Mutating a minibinder against the sulfur carrier protein CysO

The target is CysO, a small sulfur carrier protein from Clostridia, and the binder is a helical minibinder of 70 residues.

Target sequence: MEVELLSFLQRAAGESRVDVEATTVEQLLAALISRYGETFRRELMTPEGKLKAGIAILVNGRNINFLKGLATPLSPRDKVTIIPPAAGG

Starting binder sequence: MELTKEEIEFIGKILYRQFKYYLEKYNYKDIKELENSEDKEASEIYRFAKRYFKEYGIDVEEFFKKYLKQ

Predicted starting complex, target first:
């Protein structure tokens, strides 16, 4: 599916849109981390492996908090947007 | 596909927190000023918000007036 990366996630990845295959949001995050490395992971996850507070993940415009969270199923035609917290340090 | 009011308000609060950060950092008076900000991250989040709400028939400037309290 197509993933749109905003703000400092775009900088960490080197691209604003990427195609990734995954069947859940959790798998999607793992695939992105595997592709872009530790610097990208640090912008997205806590050291304990949890999603950082303030990260918003939208599936076809709907926040996963209104779906099944990280277990939200994905299909190849879905569009995912990841919005990080405000940059500043 | 349409979002519920609760869903729209939820993303609105997330985006407002980001807008507030940049408004305070650069002493802007209006989220419209983010559009032409030299901070590319500020302008990108504004353009995203405008694009996002437009898909649901919502004017970004009008929607966020209630959050700015100015």
């Amino acid at each position: 599916m197509e993933v749109e990366l905003l703000s400092f996630l775009q900088r960490a990845a080197g691209e604003s849109r990427v195609d990734v295959e995954a069947t859940t949001v959790e798998q999607l995050l793992a695939a992105l981390i595997s592709r872009y490395g530790e610097t990208f992971r640090r912008e997205l996850m806590t050291p304990e492996g949890k999603l950082k507070a303030g990260i918003a993940i939208l599936v076809n415009g709907r926040n996963i908090n209104f779906l099944k969270g990280l277990a939200t199923p994905l299909s190849p035609r879905d569009k995912v947007t990841i919005i990080p917290p405000a940059a500043g340090g | 596909m349409e979002l519920t009011k609760e869903e729209i308000e939820f993303i609105g609060k997330i985006l407002y927190r980001q807008f507030k950060y940049y408004l305070e950092k650069y002493n802007y008076k209006d989220i419209k000023e983010l559009e032409n900000s030299e901070d590319k991250e500020a302008s990108e989040i504004y353009r995203f918000a405008k694009r996002y709400f437009k898909e649901y028939g919502i004017d970004v400037e009008e929607f966020f007036k209630k959050y700015l309290k100015q």

The site on CysO has a hydrophobic middle that includes Leu6, Ala56, Leu58 and Ile83. Around it lie a stretch carrying Glu4, Ser7, Gln10 and Arg11, a loop from Asn60 to Asn63 with Phe66 just beyond it, and the tail from Pro84 to Gly88. The binder meets this surface with its N-terminal loop and helices 1 and 3.

Every structure and every shift in binding here comes from prediction, not measurement. Each variant is made from the running best and compared with it, and its mutations are carried forward only if it takes that place.

The first variant combines p.Glu7Lys and p.Arg51His. The binder's Glu7, in helix 1, forms a salt bridge with target Arg62 and rests against Phe66. Its Arg51, in helix 3, pairs with target Glu4 while lying near the like charge of target Arg17. The prediction is that this variant will lose much of its affinity for the target. No reliable bound arrangement emerges, so there are no new contacts to read. Lysine would put a positive charge beside Arg62, and histidine, short and mostly neutral, would be a poor partner for Glu4. Either or both could be responsible.

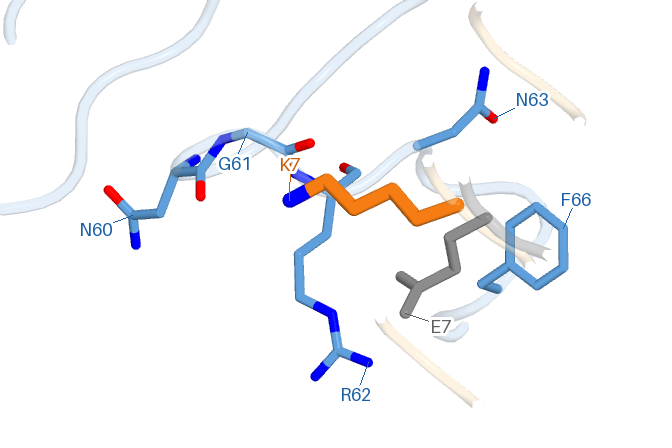
The p.Glu7Lys mutation, with the variant laid onto the earlier pose, showing the old side chain in gray, the new one in orange and target residues including Arg62 and Phe66 in blue. These views use one predicted model apiece and draw its polar contacts as dashes; the text counts only contacts that most of the models share.

Next come p.Glu6Ala and p.Arg17Gln, both in helix 1. Binder Glu6 lies against target Phe66, and binder Arg17 only grazes target Gly54. With these mutations, the binder is expected to bind about as tightly, and the starting design stays. Ala6 hardly reaches Phe66, and Gln17 has no lasting contact, which suggests that neither original side chain contributes much.

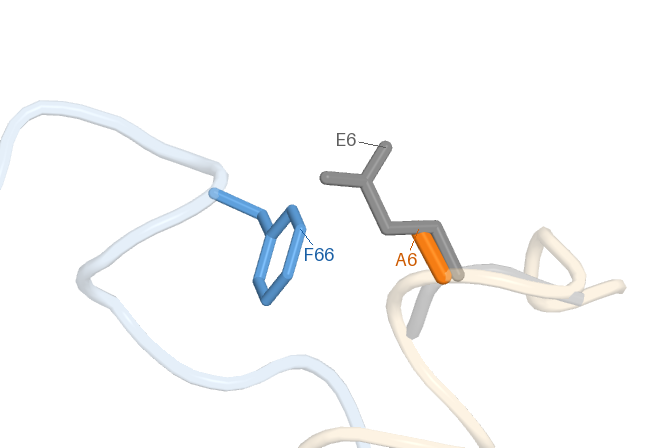
The p.Glu6Ala mutation beside target Phe66.

Another variant pairs p.Phe10Glu in helix 1 with p.Glu44Gln in helix 3. Phe10 sits against target Asn63, Asn65 and Phe66, while Glu44 just brushes target Ser7 and Gln10. This variant is modelled as a better binder than the running best, and both mutations are carried forward. Glu10 hydrogen bonds to Asn63 and stays against Phe66. Gln44 hydrogen bonds to the backbone of target Leu5 and Ser7 and touches Leu6. Elsewhere, binder Tyr22 gains a hydrogen bond to target Ser7 and binder Ile45 meets Leu6, while binder Tyr52 leaves target Leu58. An amide can donate hydrogen bonds that a carboxylate cannot, which may suit exposed backbone, but the credit cannot be divided between the mutations.

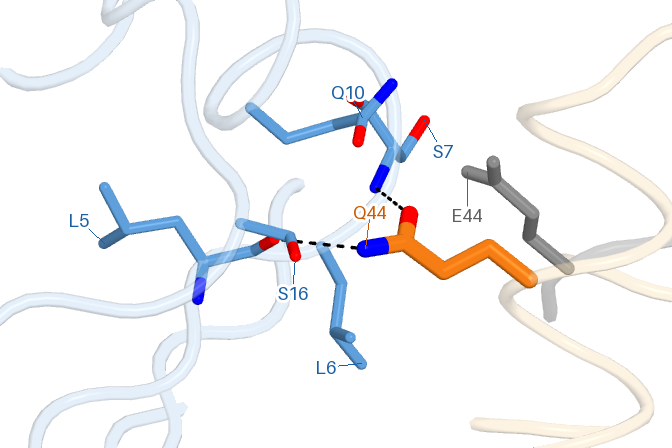
The p.Glu44Gln mutation with target Leu5, Leu6, Ser7, Gln10 and Ser16.

The mutation p.Glu41Tyr replaces a helix 3 residue that touches target Ser7 and forms a salt bridge with Arg11. As a variant of the running best, it is predicted to be about equally effective, and it is not kept. Tyr41 lies against target Ser7, Gln10 and Arg11, so contact with the ring may make up for the lost charge pair.

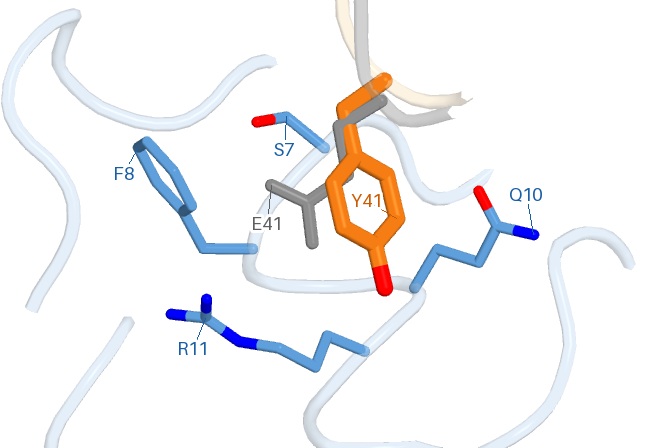
The p.Glu41Tyr mutation with target Ser7, Phe8, Gln10 and Arg11.

In the binder's N-terminal loop, p.Glu2Trp changes a residue that only skims target Arg62. The variant is predicted to suffer a large loss of affinity and is dropped. Trp2 makes no stable contact with the target, and the contacts do not explain so large an effect.

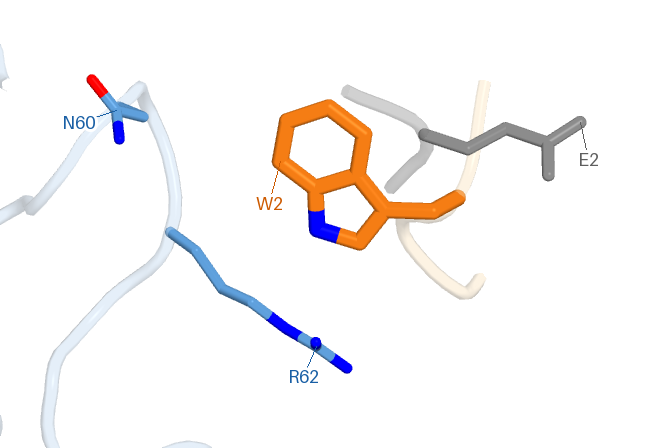
The p.Glu2Trp mutation with target Asn60 and Arg62.

The mutations p.Gln18Leu and p.Gln44Met exchange two amides for nonpolar side chains. Gln18, in helix 1, hydrogen bonds to the backbone of target Pro84 and touches Ala86, while Gln44 bonds to the backbone of target Leu5 and Ser7. With both mutations, the binder is expected to bind roughly as tightly, so the glutamines stay. Leu18 keeps the contact with Ala86, and Met44 rests on target Leu6 and Gln10. Binder Tyr21 and Ile45 also reach target Phe8 and Ser7, respectively. Added packing seems to offset the missing hydrogen bonds.

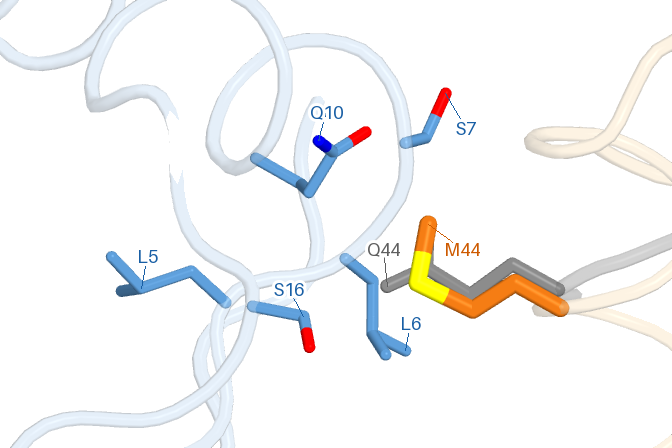
The p.Gln44Met mutation with target Leu5, Leu6, Ser7, Gln10 and Ser16.

Within helix 1, p.Glu7Met is tried with p.Gln18Ser. Glu7 pairs with target Arg62, and Gln18 holds the target's tail at Pro84 and Ala86. This variant is computed to be a worse binder than the running best and is set aside. The binder sits differently on the target, with Met7 against target Ser7 and Phe8 and Ser18 bonded to the backbone of target Gly61. Removing two separate anchors together probably leaves the original placement less favorable.

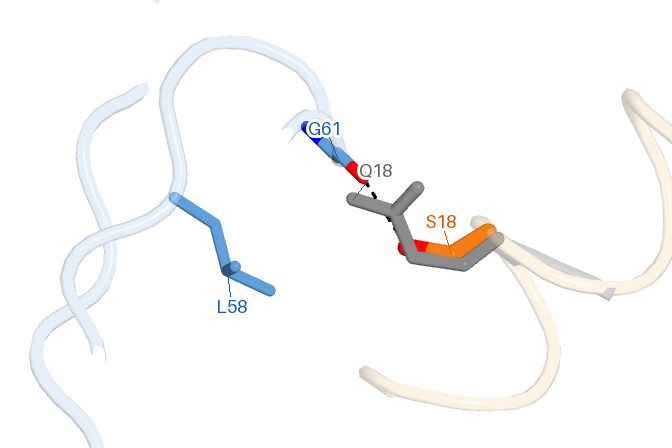
The p.Gln18Ser mutation with target Leu58 and Gly61, the old binder laid onto the new pose.

Further along helix 1, p.Tyr22Leu replaces the tyrosine that hydrogen bonds to target Ser7. As a variant of the running best, it is predicted to be a similarly effective binder, and Tyr22 is retained. Leu22 has no persistent target contact, and binder Ile45 comes away from target Leu6. Both lost contacts appear dispensable.

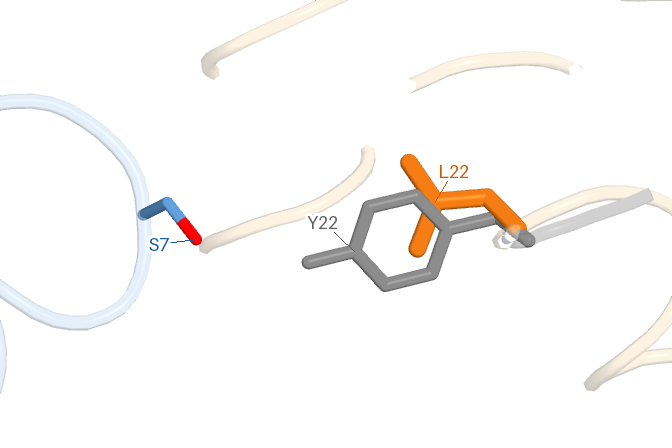
The p.Tyr22Leu mutation with target Ser7.

The mutation p.Glu2Asp shortens the loop residue at the fringe of target Arg62. The prediction is that this variant will roughly keep the affinity of the running best, which is unchanged. Asp2 makes no lasting contact, and binder Glu10 loses its packing against target Asn63. Set beside the tryptophan result, this suggests that charge or modest size matters more here than direct contact.

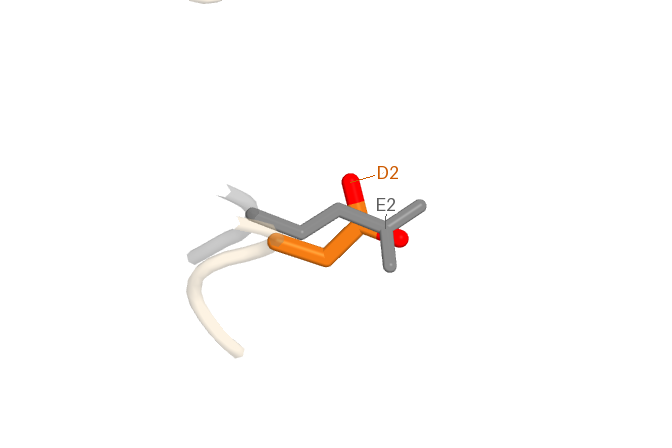
The p.Glu2Asp mutation, with no target residue near enough to draw.

With p.Gln18His, a ring replaces the amide that bonds to the backbone of target Pro84 and touches Ala86. The binder is expected to bind more tightly, and this variant becomes the running best. His18 keeps the hydrogen bond and nestles against target Ile83, Pro84 and Ala86, although binder Ile14 leaves target Ala56 and binder Tyr22 loses its bond to target Ser7. The likely advantage is that histidine offers a hydrogen bond donor and a flat packing surface together, which neither glutamine nor leucine does as well.

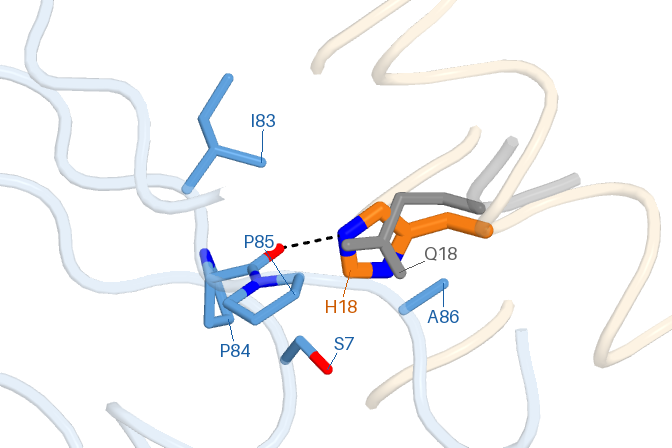
The p.Gln18His mutation with target Ser7 and Ile83 through Ala86.

The next variant joins p.Leu15Tyr in helix 1 to p.Glu41His in helix 3. Leu15 scarcely reaches target Ile83, while Glu41 now touches target Ser7 and Gln10 and pairs with Arg11. It is modelled as a worse binder than the running best and is discarded. Tyr15 and binder Ile14 now press on Ile83, while binder Phe48 shifts from target Thr81 and Ile83 to Glu4. His41 retains only Ser7. The tyrosine may crowd Phe48 off its patch, or histidine may fail to compensate for the salt bridge as Tyr41 seems to do.

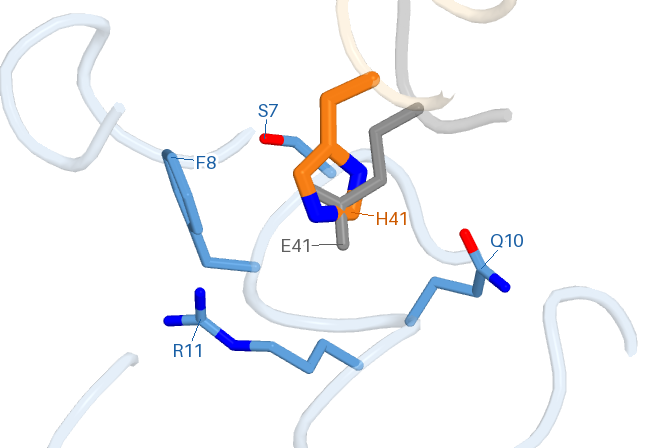
The p.Glu41His mutation with target Ser7, Phe8, Gln10 and Arg11.

The mutation p.Glu9Asn removes a charge from a helix 1 position with no regular target contact. As a variant of the running best, it is predicted to bind about equally well and is not adopted. Asn9 also stays clear of the target, as suits a position outside the interface, though binder Leu3 slips off target Arg62.

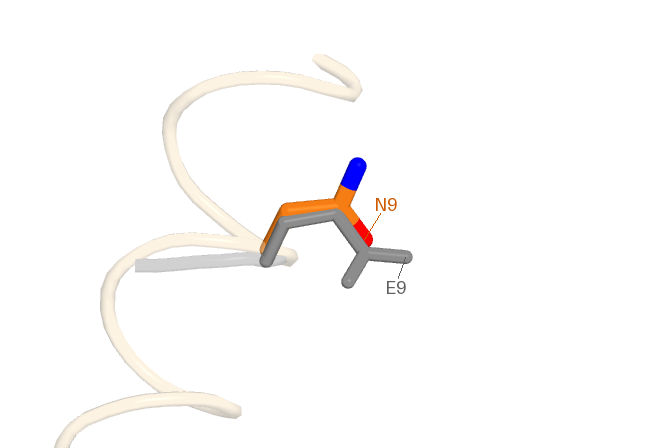
The p.Glu9Asn mutation, with no target residue within drawing range.

In the N-terminal loop, p.Leu3Pro alters a residue that leans on target Arg62. The variant is predicted to gain affinity and becomes the running best. Pro3 still leans on Arg62, while binder Tyr21 gains contact with target Gly88 and binder Glu6 leaves target Phe66. Proline restricts backbone motion, so it may hold the loop in a shape suited to binding.

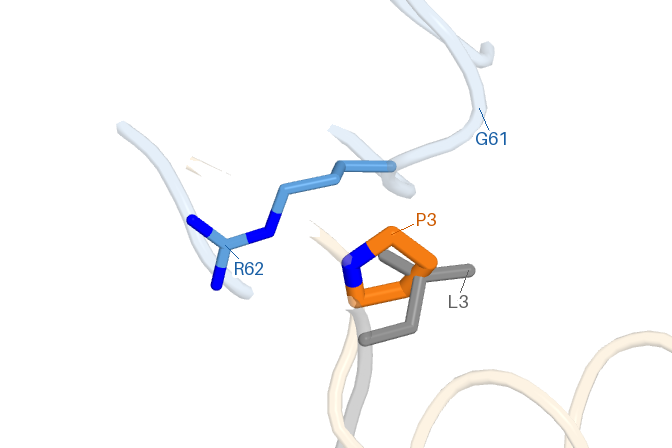
The p.Leu3Pro mutation with target Gly61 and Arg62.

The mutations p.Met1Asn and p.Lys66Pro fall at opposite ends of the binder chain. Met1 grazes target Arg62, and Lys66, in helix 4, has no settled target contact. With this pair, the binder is expected to bind more tightly, and both are carried forward. Asn1 still only grazes Arg62, and Pro66 remains out of contact. The contacts do not account for the gain or show which mutation brings it.

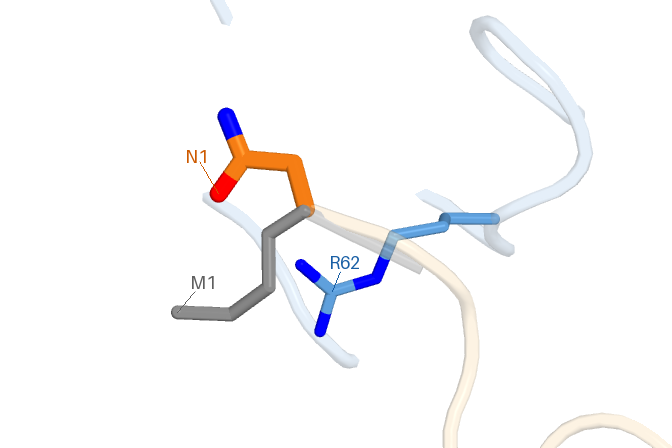
The p.Met1Asn mutation with target Arg62.

In helix 1, p.Tyr21Gly removes a ring that lies over target Ala87 and Gly88. The variant is computed to be about as good a binder as the running best, which keeps its tyrosine. Gly21 makes no stable contact, and binder His18 loses touch with target Ile83. The tip of the target's tail may be too mobile for covering it to add much.

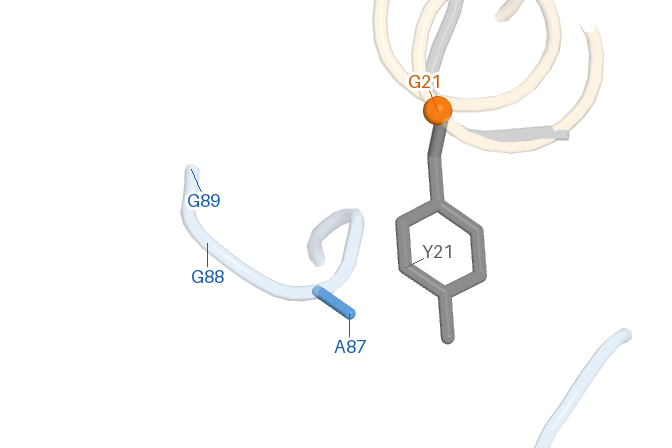
The p.Tyr21Gly mutation with target Ala87, Gly88 and Gly89.

Now p.Glu2Asp is combined with p.His18Ser. Glu2 brushes target Arg62, while His18 touches target Ile83, Pro84 and Ala86 and bonds to the Pro84 backbone. The prediction is that this variant will lose affinity, and it is not kept. Asp2 still brushes Arg62 and binder Ile14 regains target Ala56, but Ser18 hardly reaches Pro84 and Ala86. Since p.Glu2Asp alone makes little difference in an earlier design, the likelier cause is that serine is too short to hold the tail.

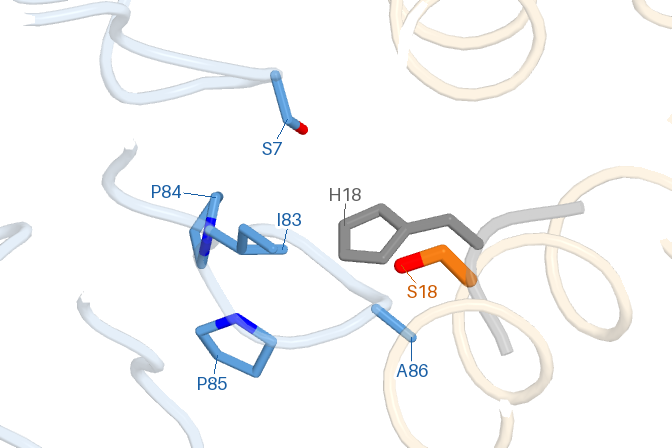
The p.His18Ser mutation with target Ser7 and Ile83 through Ala86.

The pair p.Asn1Asp and p.Pro3Asn changes the binder's N-terminal loop, where Asn1 skims target Arg62 and Pro3 rests on it. With these mutations, the binder is expected to bind far less tightly, and the running best stands. Asp1 has no lasting contact, and Asn3 only grazes target Phe66. Binder Glu7 settles against target Arg62 and Asn63 and bonds to the latter's backbone, while binder Tyr52 loses both its hydrogen bond and its packing at target Gly61. A looser loop may rearrange this edge of the interface, though the added charge could also contribute.

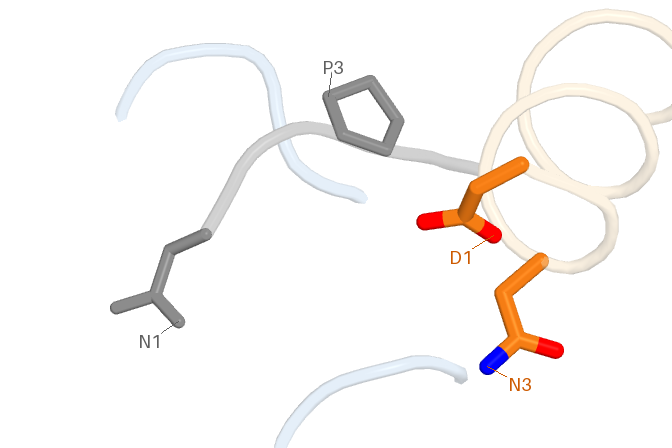
The p.Pro3Asn and p.Asn1Asp mutations, with the old binder laid onto the new pose and no target residue near enough to draw.

Another variant combines p.Pro3Leu with p.Tyr56Phe. Pro3 rests on target Arg62, and Tyr56, in helix 3, lightly touches target Asn60 and Gly61. As a variant of the running best, it is predicted to be a weaker binder and is dropped. Leu3 still meets Arg62, while Phe56 makes no steady contact. Undoing the earlier proline gain could explain the loss, but a role for the tyrosine hydroxyl cannot be excluded.

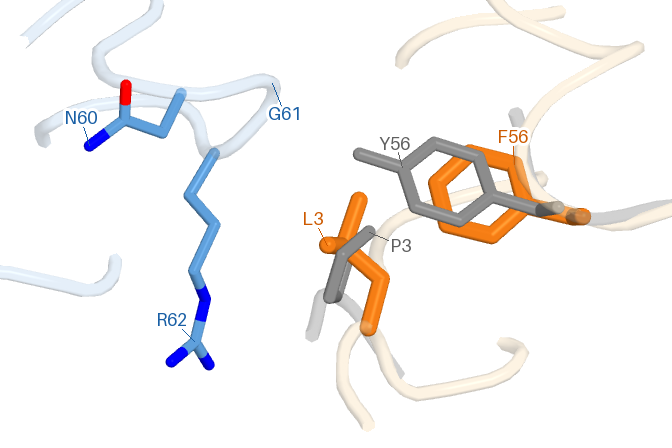
The p.Pro3Leu and p.Tyr56Phe mutations with target Asn60, Gly61 and Arg62.

The overall best design carries p.Met1Asn, p.Leu3Pro, p.Phe10Glu, p.Gln18His, p.Glu44Gln and p.Lys66Pro. It is predicted to bind far better than the starting design, and its interface is modelled with confidence.

Final binder sequence: NEPTKEEIEEIGKILYRHFKYYLEKYNYKDIKELENSEDKEASQIYRFAKRYFKEYGIDVEEFFKPYLKQ

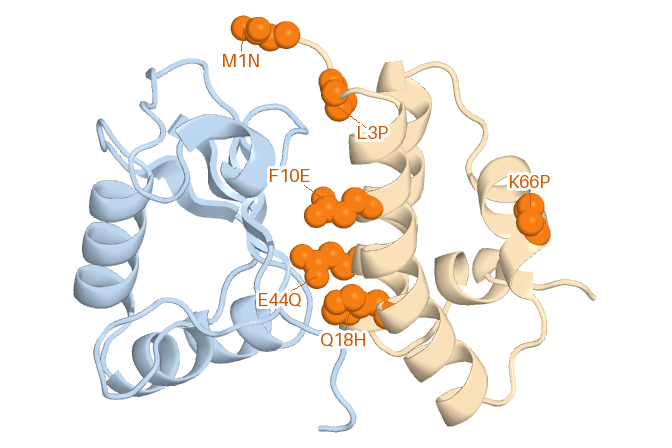
The whole final complex, with the target in pale blue, the binder in pale orange and the side chains that differ from the start as orange spheres.

Against CysO, the predictions favor a hydrophobic middle bordered by polar anchors. In the middle, binder Ile11 covers target Leu58, binder Ile45 meets target Leu6, and binder Phe48 spans target Leu6, Thr81 and Ile83, although none of these is tested by mutation. The clearest preferences, each shown by a single mutation, are histidine at binder position 18, which both packs against the target's tail and bonds to its backbone, and proline at position 3, beside target Arg62.

Around the rim, the favored design uses Glu7 to pair with target Arg62, Arg51 to pair with target Glu4, and Tyr52 to bond to the backbone of target Gly61. Binder Glu10 and Gln44, which bond to target Asn63 and the Leu5 and Ser7 backbone, are supported only as a pair, as are binder Asn1 and Pro66. Position 41 accepts glutamate or tyrosine, methionine at 44 is tolerated alongside leucine at 18, and positions 6, 9, 17, 21 and 22 tolerate the mutations tried.

The predictions argue against tryptophan at binder position 2. On the less certain evidence of paired mutations, they also argue against replacing Pro3, shrinking position 18 to serine, giving up the Glu7 and Arg51 salt bridges, and combining tyrosine at 15 with histidine at 41.